Mutating an antibody Fv against a PTS EIIB type-3 domain-containing protein

The target is a PTS EIIB type-3 domain-containing protein from Bacillota.

Target sequence: MKILILCATGTSSNIVVESVKKAVGDLNIKIAAKGIEEIEDNVESCDLILLGPQIKYKLETVQKVVEDKNIPVGIIDSMDYGLCRGEEILNKAIQLISLFKGE

Starting Fv, numbered sequentially along each chain: VH: EVQLVQSGAEVKKPGESLKISCKGSGYSFTTALIGWVRQMPGKGLEWMGDILTGKGITTYSEKFKVQVTISADKSISTAYLQWSSLKASDTAMYYCARALPDVFKIGLRYYDYWGQGTLVTVSS VL: DIVMTQTPLSLSVTPGQPASISCRSSQSLVDSDGDNWLHWYLQKPGQSPQLLIYKASNRDSGVPDRFSGSGSGTDFTLKISRVEAEDVGVYYCSQGLQDPITFGQGTKVEIK

A model of the two together, with the target as the first chain:
């Protein structure tokens, strides 16, 4: 399972991303964090794309880039992002992948 | 390119069953919703319901929820609208339409691609 | 159910002139993030509906810039800066905020 998190500035040092990675623990889940401009180089084997709330206006653009791929797209809740709720973000992401992939 | 191709026009009698189809291509069928919209002759648009095609989760307008069944077969990228017993008042054009949701807000939607329509005529 | 009310229901326009269509909702269409879930569709004669404007003001891909959407909350407007022959048809506003999804009655735009 691979989750791609897109951020406004392309930084992997984001404390929210680190809180998600910490929540992964021993689960077989890869978390990649990239800037929105890097999307096309990073969607291979991706199961879910999450946008930081600062780039929520890019939702439709990202959806169109990946519309021929099996990749659901969503925006991280502003409260979860602002409070660095890595476990909450991860748990919601797992539920959503299950909803769209159907088994 | 994204396409929704619907099954052909139908002429039926009251009491007959019918299943019409909507095949999606050019996109990942399981990451989207397919909605069904009725247009009665000379009238406006009426939402009938949606299906989240990955899990097969359906939502219906109360007006239509006992009238029709919405389903999908994701192995052939096809959504369906089905009647067990047609009425003359079911004479209408039926459209399918795609929505790409924010997956955290699946209930919030707009339809960016539409099928060509299936005309259903029910008369004795 | 959220009732969508369009005015006018019919509009006859000289080619090259502007047109304006109003849409009002019985409830606010603003989501928790401040987005307005009001959309505009055009149904040309003999065709299926097509998306013009999503979330009040965003043009769909390939929609000419003579189409613009504005408004918030309960009061929305579609403007066509210079009507062309290809713009004839029925315009529908629609809310996508809550079930059941609802449409306005439609505004038929014709060329004089």
């Amino acid at each position: 399972m691979k989750i791609l998190i897109l951020c406004a500035t392309g930084t992997s040092s984001n404390i929210v991303v680190e809180s998600v990675k910490k929540a992964v623990g021993d689960l077989n889940i890869k978390i990649a964090a990239k800037g929105i401009e890097e999307i096309e180089d990073n969607v291979e084997s991706c199961d879910l794309i999450l946008l930081g709330p600062q780039i929520k206006y890019k939702l439709e653009t990202v959806q169109k880039v990946v519309e021929d791929k099996n990749i659901p797209v969503g925006i991280i809740d502003s409260m979860d992002y602002g409070l660095c709720r890595g476990e909450e973000i991860l748990n919601k992401a797992i539920q959503l992948i299950s909803l769209f992939k159907g088994e | 390119e994204v396409q929704l191709v619907q099954s052909g026009a139908e002429v039926k009698k009251p009491g007959e069953s019918l299943k019409i189809s909507c095949k999606g291509s050019g996109y990942s069928f399981t990451t989207a919703l397919i909605g069904w919209v009725r247009q009665m002759p000379g009238k406006g648009l009426e939402w009938m319901g949606d299906i989240l095609t990955g899990k097969g989760i359906t939502t219906y307008s109360e007006k239509f929820k006992v009238q029709v069944t919405i389903s999908a077969d994701k192995s052939i990228s096809t959504a369906y609208l089905q009647w067990s017993s047609l009425k003359a008042s079911d004479t209408a054009m039926y459209y399918c339409a795609r929505a790409l949701p924010d997956v955290f807000k699946i209930g919030l939607r707009y339809y960016d691609y539409w099928g060509q329509g299936t005309l259903v005529t029910v008369s004795s | 159910d959220i009732v969508m009310t369009q005015t006018p229901l019919s509009l006859s326009v000289t080619p090259g002139q502007p047109a304006s269509i109003s849409c009002r909702s019985s409830q606010s269409l603003v989501d928790s993030d401040g987005d307005n879930w009001l959309h505009w569709y055009l149904q040309k004669p003999g065709q299926s509906p097509q998306l013009l404007i999503y979330k009040a003001s965003n043009r769909d891909s390939g929609v000419p810039d003579r189409f613009s959407g504005s408004g918030s909350g309960t009061d929305f407007t579609l403007k066509i800066s210079r009507v062309e022959a290809e713009d004839v048809g029925v315009y529908y506003c629609s809310q996508g905020l809550q079930d059941p999804i609802t449409f306005g009655q439609g505004t038929k735009v014709e060329i004089k």

All structures and outcomes here are computed predictions, and none has been checked by experiment.

The first trial is heavy-chain Thr31→Asp in CDR-H1, where the threonine rests against target Asn70, Ile71 and Pro72. The mutation is predicted to hurt binding, so the starting design remains the running best. The variant cannot be placed reliably on the target, but a carboxylate is probably costly to bury against this partly nonpolar loop.

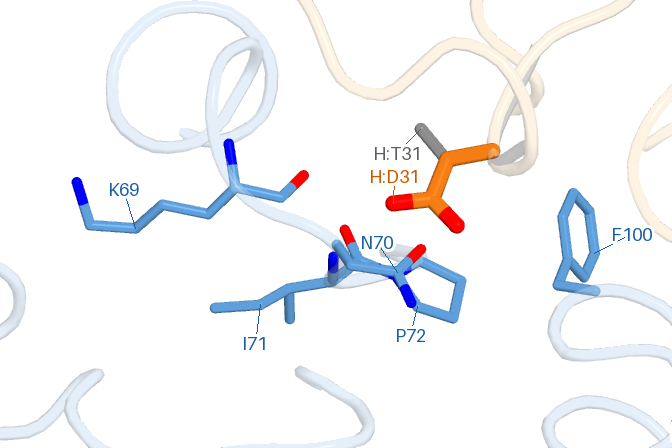
Heavy-chain Thr31→Asp overlaid on the earlier design's pose, with the old side chain gray, the new one orange, and target Lys69, Asn70, Ile71, Pro72 and Phe100 blue. These views use one predicted model apiece and draw its polar contacts as dashes; the description keeps to bonds found in a majority of the models.

Heavy-chain Ile106→Pro replaces a CDR-H3 residue that leans on target Phe100. This variant is a stronger predicted binder and becomes the running best. The proline only grazes Phe100, while heavy-chain Val2 gains contact with target Glu67. The benefit may come from stiffening the loop, since local packing does not explain it.

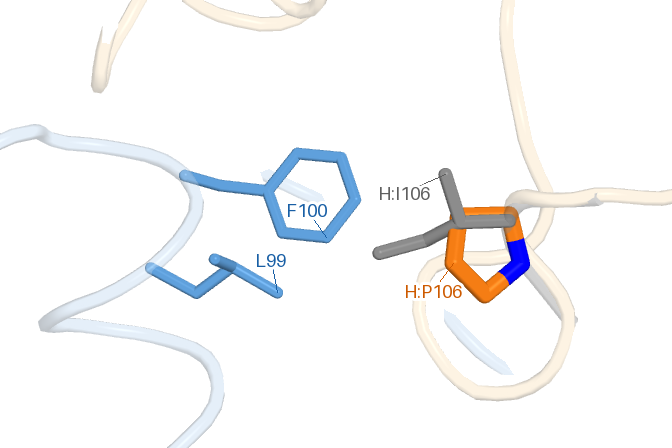
Heavy-chain Ile106→Pro with target Leu99 and Phe100.

Heavy-chain Pro101→Met changes a CDR-H3 residue that touches target Phe100 and hydrogen-bonds through its backbone to target Gln63. With methionine in place, predicted binding falls sharply, and no dependable pose emerges. The proline ring may hold a loop shape that a flexible residue cannot.

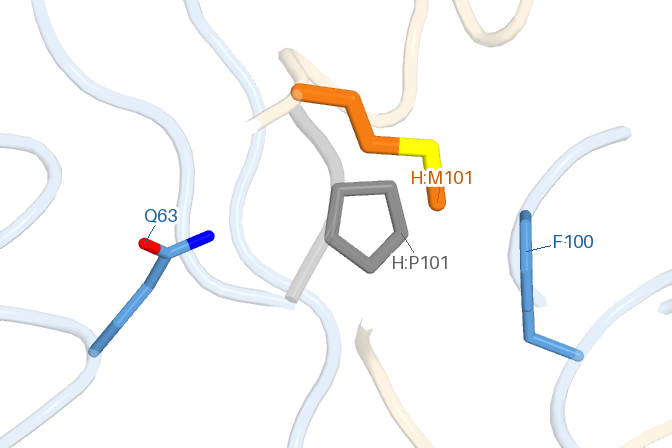
Heavy-chain Pro101→Met with target Gln63 and Phe100.

Next door is heavy-chain Leu100→His, where the leucine lies against target Gln63 and makes a backbone hydrogen bond to it. The variant's predicted affinity sinks far below the running best. Histidine keeps both interactions, and light-chain Asp35 even gains a salt bridge to target Lys56, so the contacts leave this loss unexplained.

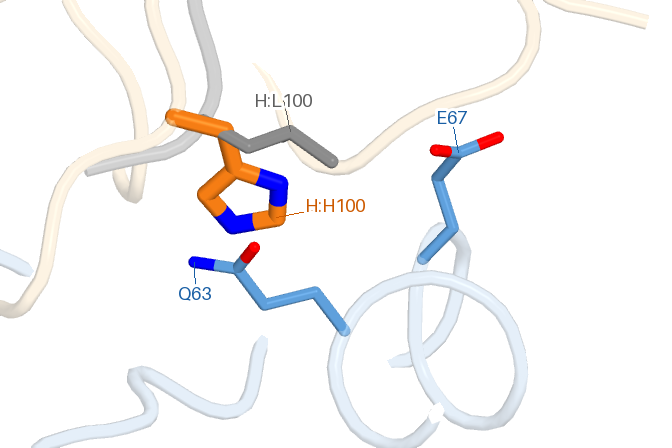
Heavy-chain Leu100→His with target Gln63 and Glu67.

Consider heavy-chain Asp102→Pro in CDR-H3. The aspartate sits on a target strand at Gly74 and Ile75, hydrogen-bonding to the Ile75 backbone. The mutation badly hurts modelled binding and leaves the pose uncertain. Proline has no side-chain acceptor for that bond and restricts the backbone, and either could unsettle the loop.

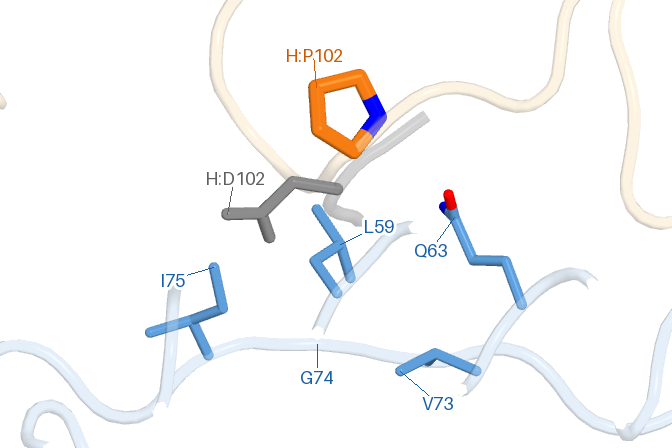
Heavy-chain Asp102→Pro with target Leu59, Gln63, Val73, Gly74 and Ile75.

Heavy-chain Pro101→Leu returns to the proline that contacts target Gln63 and Phe100. This variant is predicted to be a much weaker binder than the running best, with no trustworthy placement on the target. As with methionine, hydrophobicity alone seems unable to replace the ring.

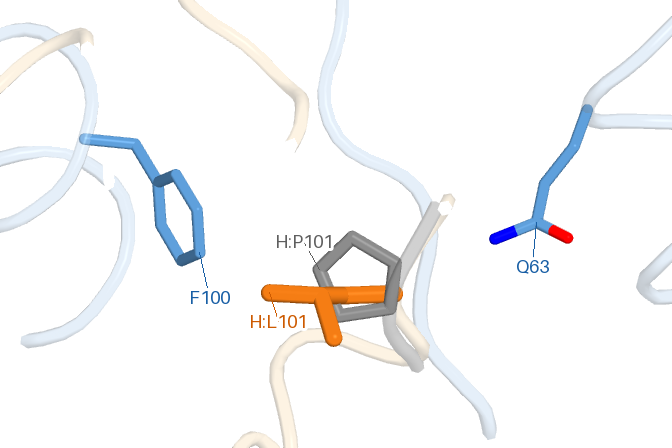
Heavy-chain Pro101→Leu with target Gln63 and Phe100.

The next trial pairs heavy-chain Tyr27→Leu in CDR-H1 with heavy-chain Gly54→Arg in CDR-H2. The tyrosine rests on target Glu67, and the glycine just brushes target Phe100 and Gly102. With both mutations in place, computed binding falls. Arg54 lies against target Phe100 and hydrogen-bonds to the backbone of target Lys101 and Gly102, but Leu27 hardly reaches the target, and heavy-chain Pro101 loses its Phe100 contact. Lost packing may outweigh the new bonds, though neither mutation can be singled out.

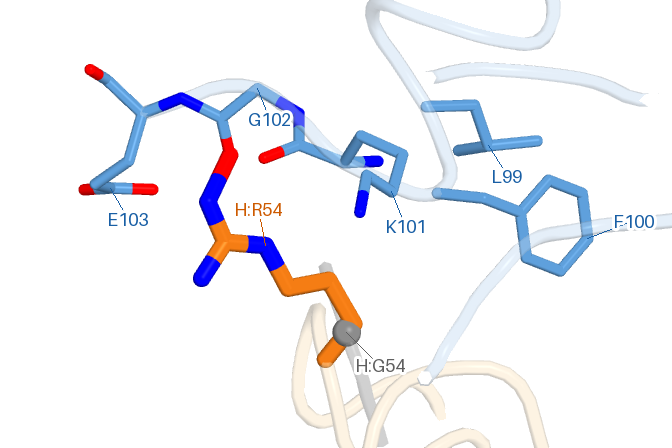
Heavy-chain Gly54→Arg with target Leu99, Phe100, Lys101, Gly102 and Glu103.

Heavy-chain Thr30→Asn alters a CDR-H1 residue that hydrogen-bonds to target Asn70. The variant's affinity is expected to stay about level with the running best, and the mutation is not kept. That bond disappears, but heavy-chain Ser28 picks up packing and a hydrogen bond with the same target residue, which may compensate.

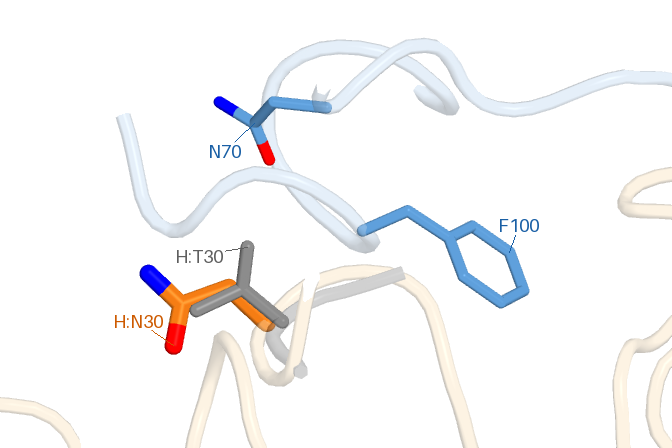
Heavy-chain Thr30→Asn with target Asn70 and Phe100.

Now take heavy-chain Asp112→Thr in CDR-H3 together with light-chain Lys55→Gly in CDR-L2. The aspartate forms a salt bridge with target Lys64 while sitting near the like charge of target Glu67, and the lysine pairs with target Glu60. The combination severely hurts predicted binding and yields no reliable pose. Removing charge pairing with this target helix is a plausible cause, although the two effects cannot be separated.

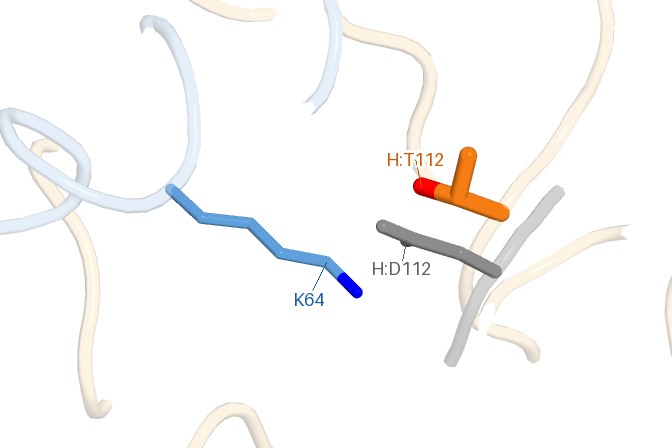
Heavy-chain Asp112→Thr with target Lys64.

Heavy-chain Pro101→Ala puts a small side chain where proline meets target Gln63 and Phe100. The alanine variant is a far weaker predicted binder than the running best, and its position on the target is unresolved. Excess bulk cannot be the problem here, which strengthens the case for proline's backbone constraint.

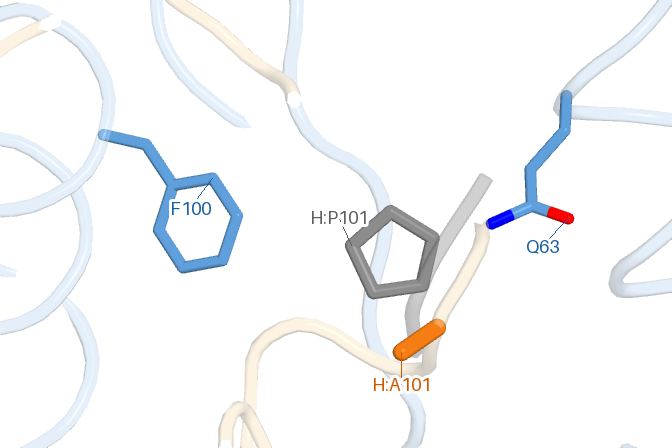
Heavy-chain Pro101→Ala with target Gln63 and Phe100.

Heavy-chain Phe104→Trp enlarges the CDR-H3 ring lodged among target Leu50, Gly74, Ile75, Ile76, Lys92 and Leu96. With tryptophan in place, predicted binding rises greatly, and this variant, which retains Pro106, becomes the running best. Trp104 gives up Gly74 but keeps the rest, reaches target Asp77 and Ile89, and adds a backbone hydrogen bond to Lys92. Light-chain Asp35 also gains a salt bridge to target Lys56. The broader indole probably fills this largely hydrophobic pocket more completely.

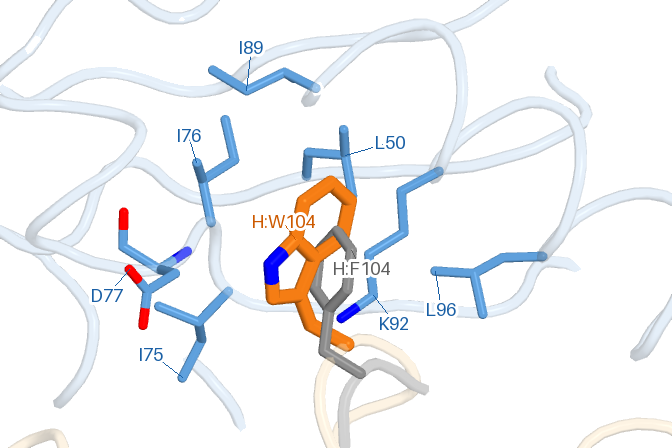
Heavy-chain Phe104→Trp with target Leu50, Ile75, Ile76, Asp77, Ile89, Lys92 and Leu96.

Heavy-chain Gly54→Leu adds a side chain where glycine skims target Leu99, Phe100 and Gly102. The variant's modelled affinity drops far below the running best. Leucine contacts target Phe100 and Glu103, but heavy-chain Pro101 and Pro106 both come away from Phe100, and heavy-chain Thr31 leaves target Ile71. Pro101 lost the same contact in the arginine variant, suggesting that bulk here disturbs CDR-H3 packing.

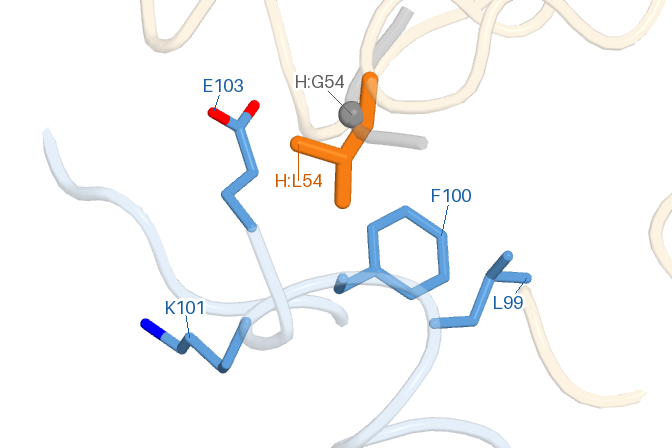
Heavy-chain Gly54→Leu with target Leu99, Phe100, Lys101 and Glu103.

Let's turn to heavy-chain Thr31→Val combined with heavy-chain Gly107→Tyr. The threonine lies on target Asn70, Ile71 and Pro72, while the CDR-H3 glycine has no consistent target contact. The pair is predicted to help binding, and both mutations join the running best. Valine keeps the same partners, and Tyr107 makes no lasting contact either. Heavy-chain Ser28 and Lys55 gain hydrogen bonds to the backbone of target Glu67 and Leu99, respectively, while heavy-chain Leu100 loses its bond to target Gln63. Valine may suit the partly nonpolar loop, or tyrosine may help shape CDR-H3, but the trial cannot assign the credit.

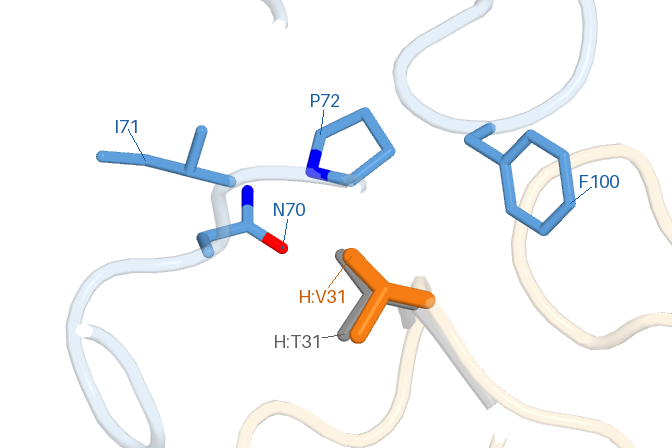
Heavy-chain Thr31→Val with target Asn70, Ile71, Pro72 and Phe100.

Heavy-chain Pro101→Tyr brings an aromatic ring to the position touching target Gln63 and Phe100. This variant is computed to be a much weaker binder than the running best. The backbone bond to Gln63 survives, but the Phe100 packing goes, as does the bond from heavy-chain Lys55 to target Leu99. Again, proline's particular geometry appears to matter.

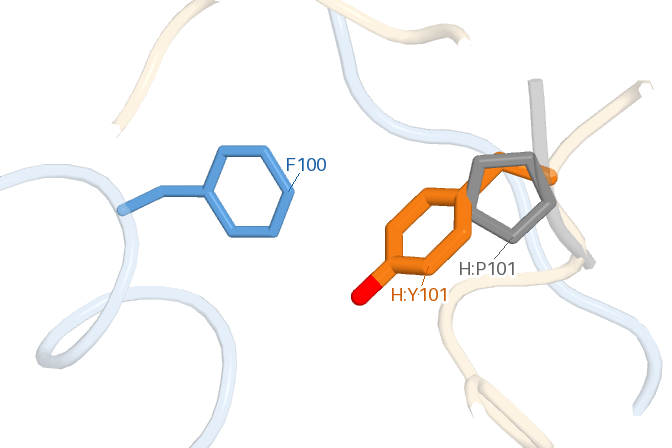
Heavy-chain Pro101→Tyr with target Phe100.

Heavy-chain Trp104→Lys changes the residue in the pocket lined by target Leu50, Ile75, Ile76, Ile89, Lys92 and Leu96. With lysine in place, predicted binding falls steeply, and no credible pose is found. A thin, charged side chain is probably a poor substitute for the indole among these mostly nonpolar neighbours, even with target Asp77 nearby.

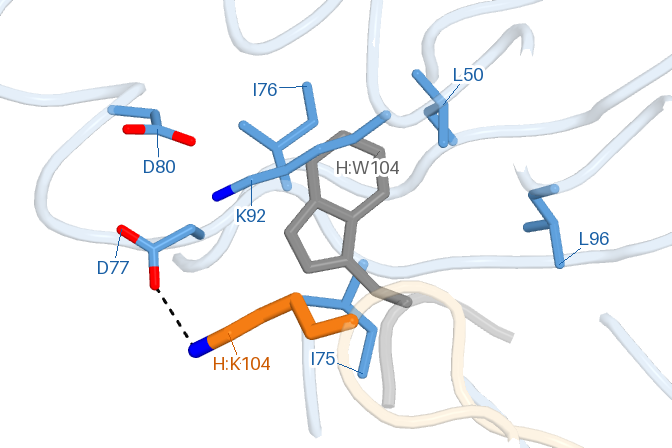
Heavy-chain Trp104→Lys with target Leu50, Ile75, Ile76, Asp77, Asp80, Lys92 and Leu96.

Heavy-chain Trp104→Phe restores the original ring in that pocket, where tryptophan extends to target Asp77 and Ile89. The variant's expected affinity sinks far below the running best. Phenylalanine regains target Gly74 but loses Asp77, Ile89 and the backbone bond to target Lys92. This mirrors the earlier gain and supports the idea that the pocket favors the larger ring.

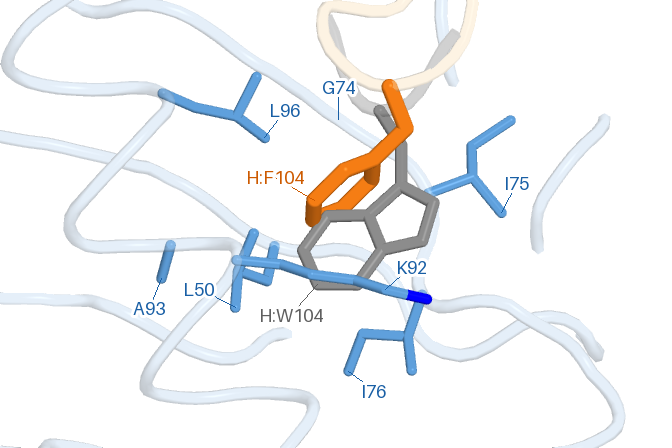
Heavy-chain Trp104→Phe with target Leu50, Gly74, Ile75, Ile76, Lys92, Ala93 and Leu96.

Now consider heavy-chain Asp102→Tyr, at the aspartate that rests on target Gly74 and Ile75 and bonds to the latter's backbone. It greatly hurts predicted binding, leaving no well-defined pose. Like proline, tyrosine lacks the compact carboxylate, so loss of that hydrogen bond may be the shared cause.

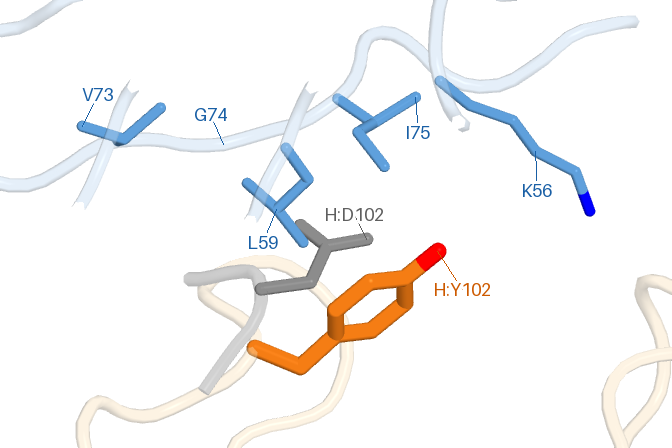
Heavy-chain Asp102→Tyr with target Lys56, Leu59, Val73, Gly74 and Ile75.

The overall best design carries heavy-chain Thr31→Val, Phe104→Trp, Ile106→Pro and Gly107→Tyr, with the light chain unchanged. It is predicted to bind far better than the starting Fv, through a confidently modelled interface.

Final sequence: VH: EVQLVQSGAEVKKPGESLKISCKGSGYSFTVALIGWVRQMPGKGLEWMGDILTGKGITTYSEKFKVQVTISADKSISTAYLQWSSLKASDTAMYYCARALPDVWKPYLRYYDYWGQGTLVTVSS VL: DIVMTQTPLSLSVTPGQPASISCRSSQSLVDSDGDNWLHWYLQKPGQSPQLLIYKASNRDSGVPDRFSGSGSGTDFTLKISRVEAEDVGVYYCSQGLQDPITFGQGTKVEIK

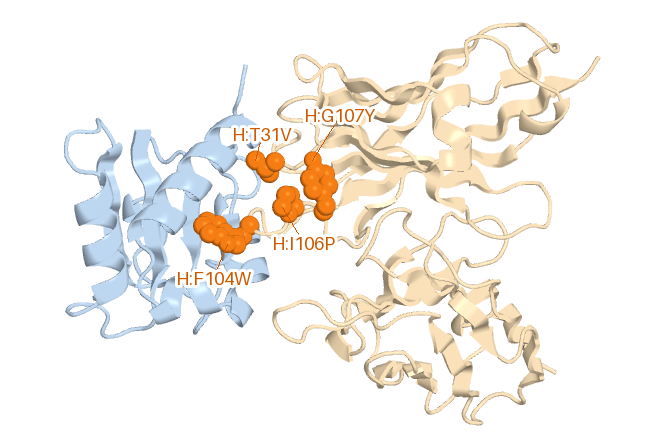
The whole final complex, with the target pale blue, the binder pale orange and the side chains that differ from the start as orange spheres.

The predictions favor a binder anchored by heavy-chain CDR-H3. The clearest preference is for Trp104 in the hydrophobic pocket around target Leu50, Ile76, Ile89 and Leu96. Beside it, heavy-chain Asp102 hydrogen-bonds to the target strand at Ile75, and heavy-chain Val103, which was never varied, pairs backbone to backbone with target Val73. Heavy-chain Pro101 is preferred over every replacement tried, and proline beats isoleucine at heavy-chain 106, perhaps because both prolines set the loop's shape near target Phe100. Heavy-chain Val31, on the target's Asn70 to Pro72 loop, is favored together with Tyr107, while heavy-chain 30 accepts threonine or asparagine.

On the heavy chain, the predictions argue against aspartate at 31, bulky replacements for Gly54, histidine for Leu100, proline or tyrosine at 102, and lysine or the smaller phenylalanine at 104. They also disfavor removing the charges of heavy-chain Asp112 and light-chain Lys55 together. New contacts at the rim seem to be worth little when they cost CDR-H3 its packing.